Nanobody design against a winged helix-turn-helix regulator

The target is a winged helix-turn-helix transcriptional regulator from Actinomycetes, possibly just one domain of the full protein. The binder is a nanobody of 122 residues.

Target sequence: MTNVASEKVFEETAESCGLIRDVLALIGEKWSVIVLDQLRDGPLRFNELRRAAAPVTQRMLSGSLRGLERDGLITRTVYPTVPPKVEYELTEAGRALNSLVYGVAGWADRYLPTVTASRTSYQETR

Starting nanobody: EVQLQASGGGFVQPGGSLRLSCAASGSISDFVLVGWFRQAPGKEREFVSAIEGDGSSRSYYADSVKGRFTISRDNSKNTVYLQMNSLRAEDTATYYCAPEDFDTSSDDYEYWGQGTQVTVSS

Predicted starting complex, target first:
């Protein structure tokens, strides 16, 4: 049962493998992950994000924000004040991705000593 | 990475006109907002005007320039313009263009750049 259903799901999700790899690449982007985490408690303005994510440069922060907006992980809202105000806020997908990243961080915290020890042992036997 | 470069300043008599340009190194439509600010010696940087870059033509003006200044954009040239008419001595300042966020308390040179000088004098 599961083998046949899994094979058909893999064929239907072959296009999804590219998407999954894109998500994994996003998790590896330092500033994108930091920005998503900084927005966990509500919307922020650009300079609030820059201060919270120091030492990020303006150019790197702008690039990360554009990518996150393009991927639907944050929204950008323009308020028609004088001067106009722009805020950035997590989407539902952005909040869900934060939860995944926290899980990855938890795994790393728990098993990084094991990984380090294994790497050392491998080098000593080679 | 897209950068903004202000130009077009100069000397002009009171009542005269100038047009400033804010040229992007890439697509101006990638910005939600592009704004003009100015700073006179010994004063804080102040908001002048802003325009939405993402297909809307919505524009914003400080009260001190309404009716005299017009902001516009040309996406085919990736440039935002500030047409300044009926210029006064108090319009003398260095003019900067910048994308959102418009936090004038920041003095980050990489964000504001050198600007362009406008001098209104007899």
């Amino acid at each position: 049962m599961t083998n046949v259903a899994s094979e058909k799901v893999f064929e239907e999700t072959a296009e999804s493998c590219g998407l999954i790899r894109d998500v994994l690449a996003l998790i590896g982007e330092k500033w994108s992950v930091i920005v998503l985490d900084q927005l966990r408690d509500g919307p922020l303005r650009f300079n609030e994000l820059r201060r919270a994510a120091a030492p990020v440069t303006q150019r790197m922060l702008s690039g990360s924000l554009r990518g996150l907006e393009r991927d639907g992980l944050i929204t950008r809202t323009v308020y028609p004040t004088v001067p106009p105000k722009v805020e950035y806020e997590l989407t539902e997908a952005g909040r869900a991705l934060n939860s995944l990243v926290y899980g990855v961080a938890g795994w790393a915290d728990r098993y990084l000593p094991t990984v380090t020890a294994s790497r050392t042992s491998y080098q000593e036997t080679r | 990475e897209v950068q903004l470069q202000a130009s077009g300043g100069g000397f002009v008599q009171p009542g005269g006109s100038l047009r400033l340009s804010c040229a992007a190194s890439g697509s101006i439509s990638d910005f939600v907002l592009v704004g003009w600010f100015r700073q006179a010696p010994g004063k804080e940087r102040e908001f002048v005007s802003a325009i939405e870059g993402d297909g809307s033509s919505r524009s914003y003006y400080a009260d001190s320039v309404k009716g005299r200044f017009t902001i516009s954009r040309d996406n085919s040239k990736n440039t935002v313009y500030l047409q300044m008419n009926s210029l006064r001595a108090e319009d003398t300042a260095t003019y900067y263009c910048a994308p959102e966020d418009f936090d004038t308390s920041s003095d980050d040179y990489e964000y504001w750049g050198q600007g362009t000088q406008v001098t209104v004098s007899s």

Residues are numbered sequentially along each chain, not by an antibody scheme. The site has a helical part rich in arginine (Arg50, Arg51, Arg59, Arg66), with Arg45, Phe46 and Asn47 at the start of one helix. It also takes in the wing, a pair of strands bearing Arg76, Val78 and Val86 and joined by a loop that runs from Pro80 to Pro84.

At the start, the nanobody's Val32 and Leu33 (CDR1), Phe47 and Tyr60 (framework), Ala50 (CDR2) and Phe102 (CDR3) rest against the wing. Also in CDR3, Glu100 and Asp101 form salt bridges with the target's Arg76 and Arg45, respectively. All structures here are computed, and each change in binding is a model's judgement of the interface, not a measurement.

1. The first candidate combines T104P and Y111E in CDR3, and the modelled interface improves. Tyr111 lay against the target's Gln58, whereas Glu111 forms a salt bridge with Arg50. Pro104 grazes the target's Pro83, where threonine had no steady partner. The nanobody's Asp54 also gains a salt bridge with Arg76, and its Glu100 meets Phe46. An added acid plausibly suits this basic site, but the credit cannot be divided between the mutations. Both are carried forward in the running best.

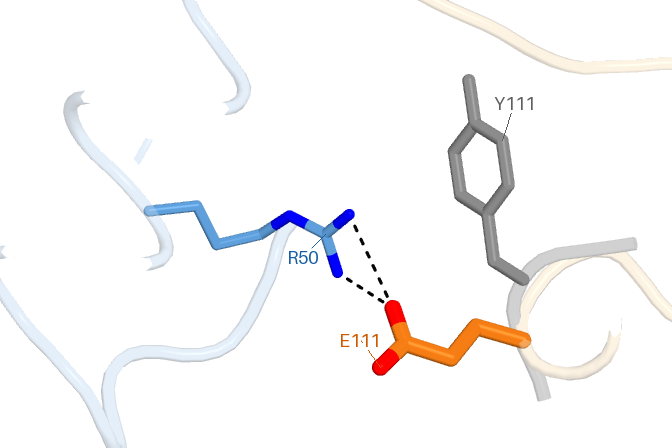
Y111E beside target Arg50, with the old binder laid onto the new pose; in the close-ups, old side chains are gray, new ones orange and target residues blue. Throughout, dashed lines are the polar contacts of just the one model drawn; the discussion ignores those that don't recur across predictions.

2. D101L with P104F, both in CDR3, is predicted to be deleterious. Asp101 paired with the target's Arg45 and hydrogen-bonded to the backbone of Asn47. Leucine can do neither and only brushes Pro83 and Pro84. Phe104 makes fuller contact with Pro83 than proline did, but the nanobody's Glu111 loses Arg50. The added nonpolar contact apparently fails to repay the lost polar bonds, and the running best stands.

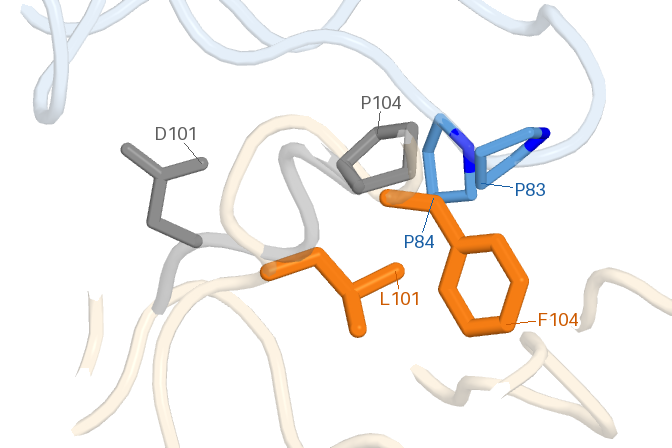
D101L and P104F with target Pro83 and Pro84, the old binder laid onto the new pose.

3. With E100P and the reversion E111Y in CDR3, the modelled interface deteriorates. Glu100 lay against the target's Phe46 and hydrogen-bonded to Ser62, while proline just reaches Asn47. Tyr111 gives up the salt bridge with Arg50 and finds no lasting replacement. Removing either acid could explain the decline, and neither mutation is kept.

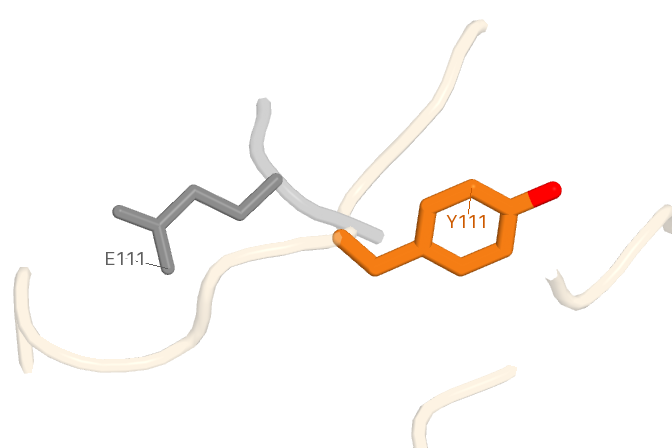
E111Y, with the old binder laid onto the new pose and no target residue near enough to draw.

4. D101S on its own is predicted to be deleterious. Serine touches the target's Phe46 but retains neither the salt bridge with Arg45 nor the hydrogen bond to the Asn47 backbone. The nanobody's Asp103 loses Arg45 as well. Since a small polar residue falls short here, as did the candidate with leucine, the position probably needs the carboxylate itself. Asp101 stays.

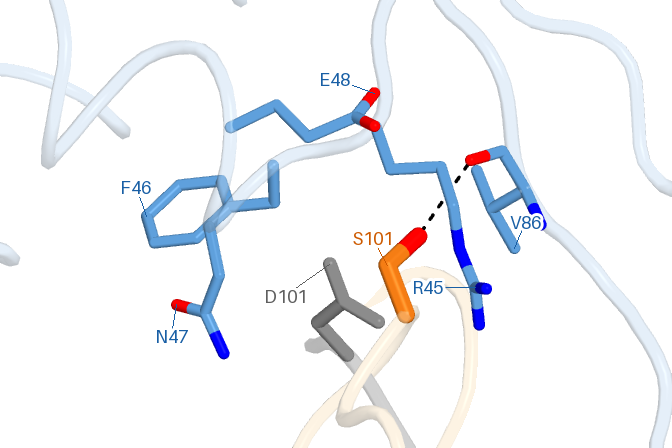
D101S among target Arg45, Phe46, Asn47, Glu48 and Val86.

5. The next candidate pairs L33V in CDR1 with E100L in CDR3, and the modelled interface deteriorates. Leu33 reached the target's Pro84 and Val86, but the shorter valine meets Val78 instead. Leu100 leaves Phe46 and Ser62 for Pro84. The nanobody shifts on the target, breaking the salt bridge from its Asp54 to Arg76. The new hydrophobic contacts seem to come at the expense of the overall fit, so the running best is unchanged.

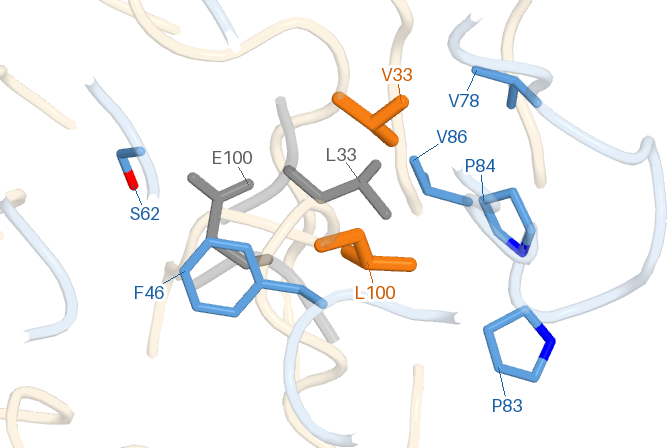
L33V and E100L with target Phe46, Ser62, Val78, Pro83, Pro84 and Val86.

6. For V32Q in CDR1 plus F102V in CDR3, the predicted effect is deleterious. Val32 touched the target's Arg76 and Val86. Glutamine hydrogen-bonds to Arg76 but lets go of Val86, and the nanobody's Asp54 loses its salt bridge with that same arginine. Val102 sits against Pro84, where phenylalanine had met Pro83. Reduced nonpolar coverage of the wing is a plausible cause, and the pair is dropped.

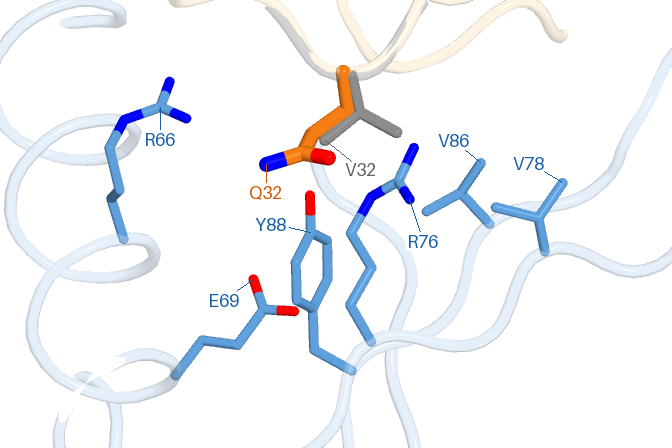
V32Q near target Arg76, Val78, Val86 and Tyr88.

7. E100V and S106P together make the modelled interface deteriorate. Neither new CDR3 residue holds a steady contact. Valine forfeits the glutamate's interactions with the target's Phe46 and Ser62, and proline loses the serine's faint touch on Asn47 and Arg51. Position 100 had more to lose and is the likelier cause, although proline may also constrain the loop. Neither is retained.

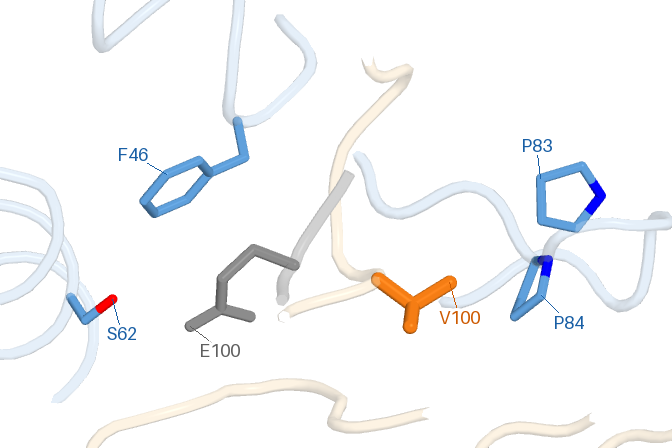
E100V with target Phe46, Ser62, Pro83 and Pro84.

8. A50F, a single mutation in CDR2, is predicted to be deleterious. Both side chains touch the target's Pro84, but with phenylalanine the binding pose moves. The nanobody's Asp54, Glu100 and Asp101 lose contacts with Arg76, Phe46 and Arg45, respectively. The ring probably needs more room than the tip of the wing allows, so alanine remains.

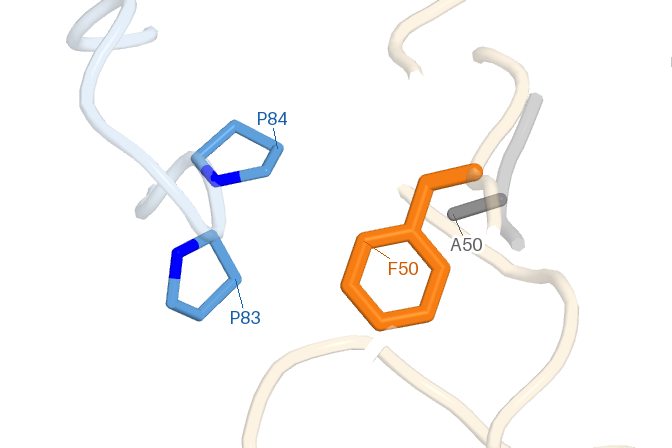
A50F beside target Pro83 and Pro84.

9. D103E in CDR3 is predicted to be neutral. Aspartate lay against the target's Arg45, and the longer glutamate only skims it. Neither forms a salt bridge there, which may be why exchanging one acid for the other matters little. The running best keeps Asp103.

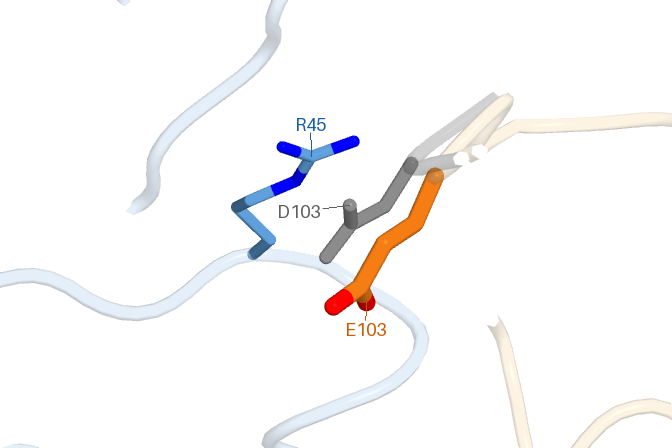
D103E next to target Arg45.

10. Under L33A in CDR1 and F102L in CDR3, the modelled interface deteriorates sharply. Alanine keeps neither of the leucine's contacts with the target's Pro84 and Val86, and Leu102 trades Pro83 for Pro84. The loss spreads: the nanobody's Val32, Ala50 and Tyr60 lose Val86, Pro84 and Pro80, respectively. Shrinking both side chains appears to loosen the whole surface that cradles the wing. The candidate is discarded.

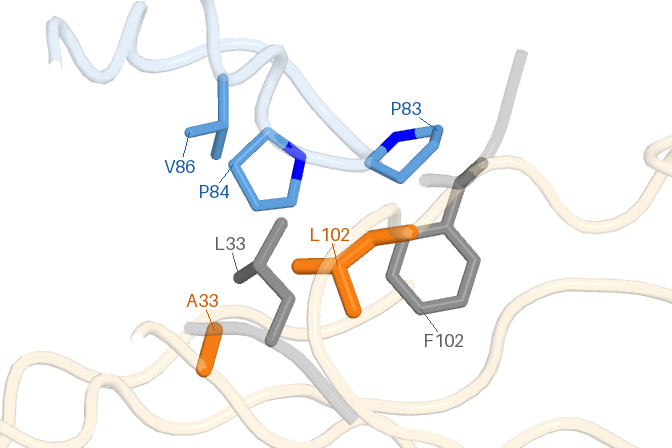
L33A and F102L with target Pro83, Pro84 and Val86.

11. V32F alone, in CDR1, is predicted to be beneficial. Phenylalanine keeps the valine's contacts with the target's Arg76 and Val86 and extends to Val78. The nanobody's Asp30 also gains a salt bridge with Arg59, and its Asp101 touches Phe46. A broad ring likely suits these strands because it can cover both valines while lying along the arginine. This candidate becomes the running best.

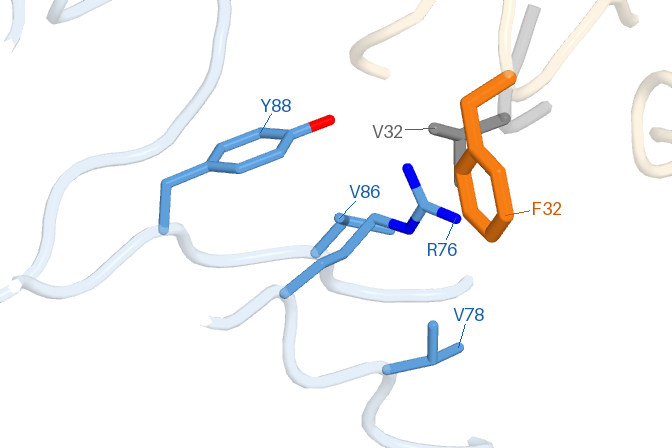
V32F with target Arg76, Val78, Val86 and Tyr88.

12. E100Y with D103R, both in CDR3, is predicted to be strongly deleterious. Tyr100 abandons the target's Phe46 and Ser62 for Pro83 and Pro84, hydrogen-bonding to the Pro84 backbone. Arg103 puts a positive charge close to the target's Arg45, where an acid used to lie. The pose shifts, and the nanobody's Asp30 loses its new salt bridge. Repulsion and misplaced bulk may both contribute, and neither mutation is adopted.

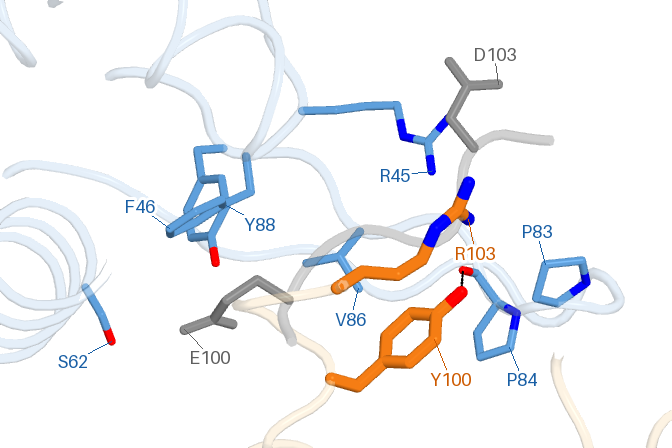
E100Y and D103R with target Arg45, Phe46, Ser62, Pro83 and Pro84.

13. With the single CDR1 mutation L33Y, the modelled interface deteriorates markedly. Leucine rested on the target's Pro84, whereas tyrosine turns to Val86 and Arg76, hydrogen-bonding to the latter. The neighbouring Phe32 loses Val78 and Val86 and picks up Arg66. The tyrosine seems to compete for the patch that phenylalanine already covers, so a ring that helps at one position can harm at the next. The running best stands.

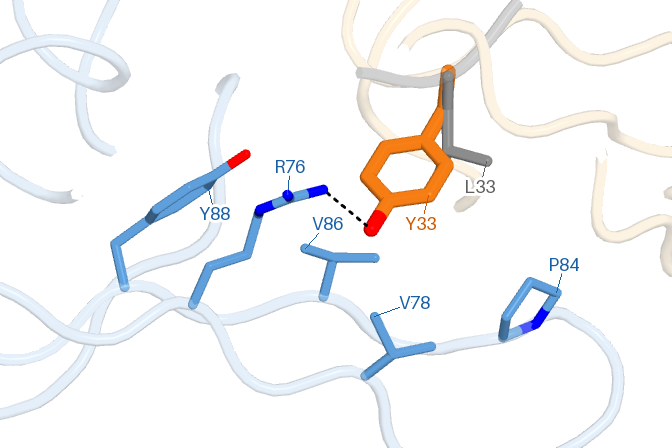
L33Y with target Arg76, Val78, Pro84, Val86 and Tyr88.

14. This candidate carries L33I in CDR1 and D103Y in CDR3, and the modelled interface improves. Isoleucine preserves the leucine's contact with the target's Pro84. Asp103 touched only Arg45, but Tyr103 lies against Arg45, Pro83 and Lys85. It hydrogen-bonds to Thr81 and the Pro83 backbone, while its own backbone bonds to Arg45. A ring tipped with a hydroxyl seems well suited to linking that arginine to the wing. Tyrosine is thus the likelier source of the gain, though it is not tested alone. Both mutations enter the running best.

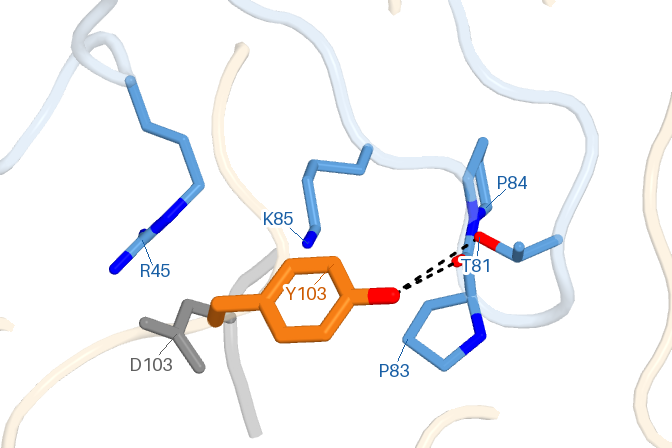
D103Y with target Arg45, Thr81, Pro83, Pro84 and Lys85.

15. The CDR1 pair D30N and F32P is predicted to be deleterious. Asn30 keeps the aspartate's backbone hydrogen bond to the target's Arg66 and adds further bonding and contact with it. Pro32 retains Arg76 but leaves Val78 and Val86. Uncovering those valines probably outweighs any gain at Arg66, and the pair is set aside.

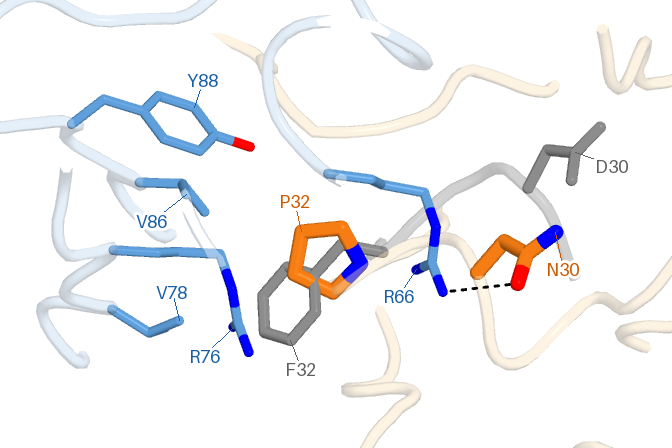
D30N and F32P with target Arg66, Arg76, Val78, Val86 and Tyr88.

16. F31V and F32I, also in CDR1, make the modelled interface deteriorate severely. Phe31 lay against the target's Gln58, while valine makes only glancing contact with Arg66. Ile32 touches Arg76 and Tyr88 but misses Val78 and Val86. Hydrophobicity alone appears insufficient without the reach of the rings, although the cost of each mutation is unknown. Both phenylalanines stay.

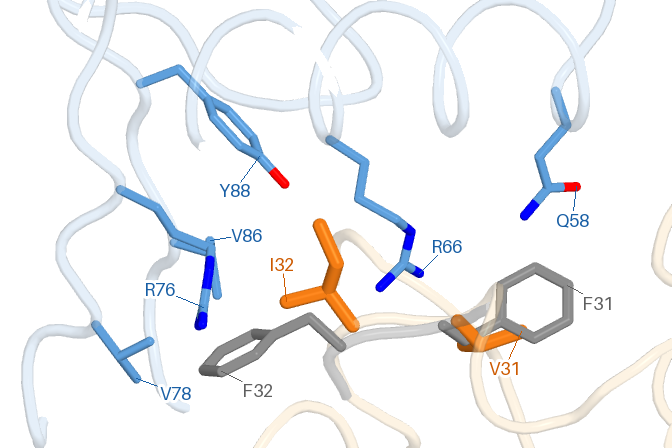
F31V and F32I with target Gln58, Arg66, Arg76, Val78, Val86 and Tyr88.

17. For F102M with Y103W in CDR3, the prediction is strongly deleterious. Methionine leaves the target's Pro83 and Pro84 and scarcely reaches Asn47. Tryptophan takes over those prolines but loses the tyrosine's hydrogen bonds and its contacts with Arg45 and Lys85. The nanobody's Asp54 also loses its salt bridge with Arg76. A larger ring seems a poor substitute for a well-placed hydroxyl, though the methionine may share the blame. The running best is retained.

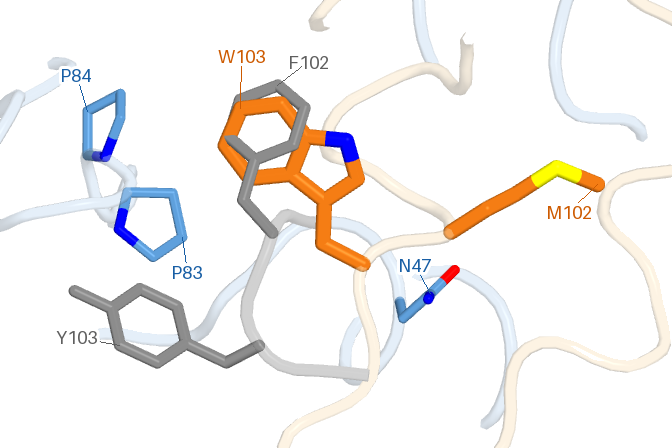
F102M and Y103W with target Asn47, Pro83 and Pro84, the old binder laid onto the new pose.

The best design overall is candidate 14, which differs from the start by V32F, L33I, D103Y, T104P and Y111E. Its modelled interface is far better than the starting one and is predicted with confidence.

Final nanobody: EVQLQASGGGFVQPGGSLRLSCAASGSISDFFIVGWFRQAPGKEREFVSAIEGDGSSRSYYADSVKGRFTISRDNSKNTVYLQMNSLRAEDTATYYCAPEDFYPSSDDYEEWGQGTQVTVSS

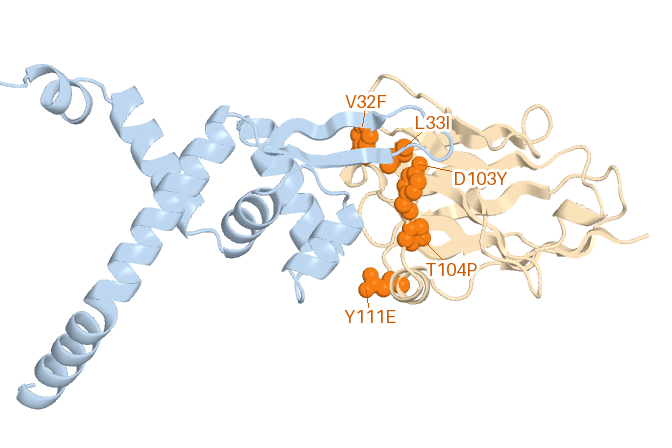
The final complex, with the target in pale blue, the binder in pale orange and the side chains that differ from the start as orange spheres.

The predictions favor a binder that cradles the target's wing with closely fitting side chains. On the nanobody, that means phenylalanine at 32 to span Arg76, Val78 and Val86, leucine or isoleucine at 33 against Pro84, and a small residue at 50. Phe47, Tyr60 and Phe102 complete the surface around the wing's prolines, and Phe31 meets Gln58. Tyrosine at 103 is the preferred link from Arg45 to the wing.

Around this core, the predictions favor acids facing the target's arginines. Asp101 has the clearest support, pairing with Arg45 and bonding to the Asn47 backbone. In the final model, Asp54 pairs with Arg76, Glu111 with Arg50, and Asp108 with Arg50 and Arg51, though Asp54 and Asp108 are never mutated. Glu100, against Phe46, also looks worth keeping: every candidate that replaces it fares worse, albeit always with a second mutation.

The models argue against large rings at 33 or 50, smaller side chains at 32 or 33, and removing the acid at 101. With less certainty, they also disfavor replacing Phe102 or placing a positive charge beside the target's Arg45. A new contact is seldom predicted to pay when it displaces the ones around it.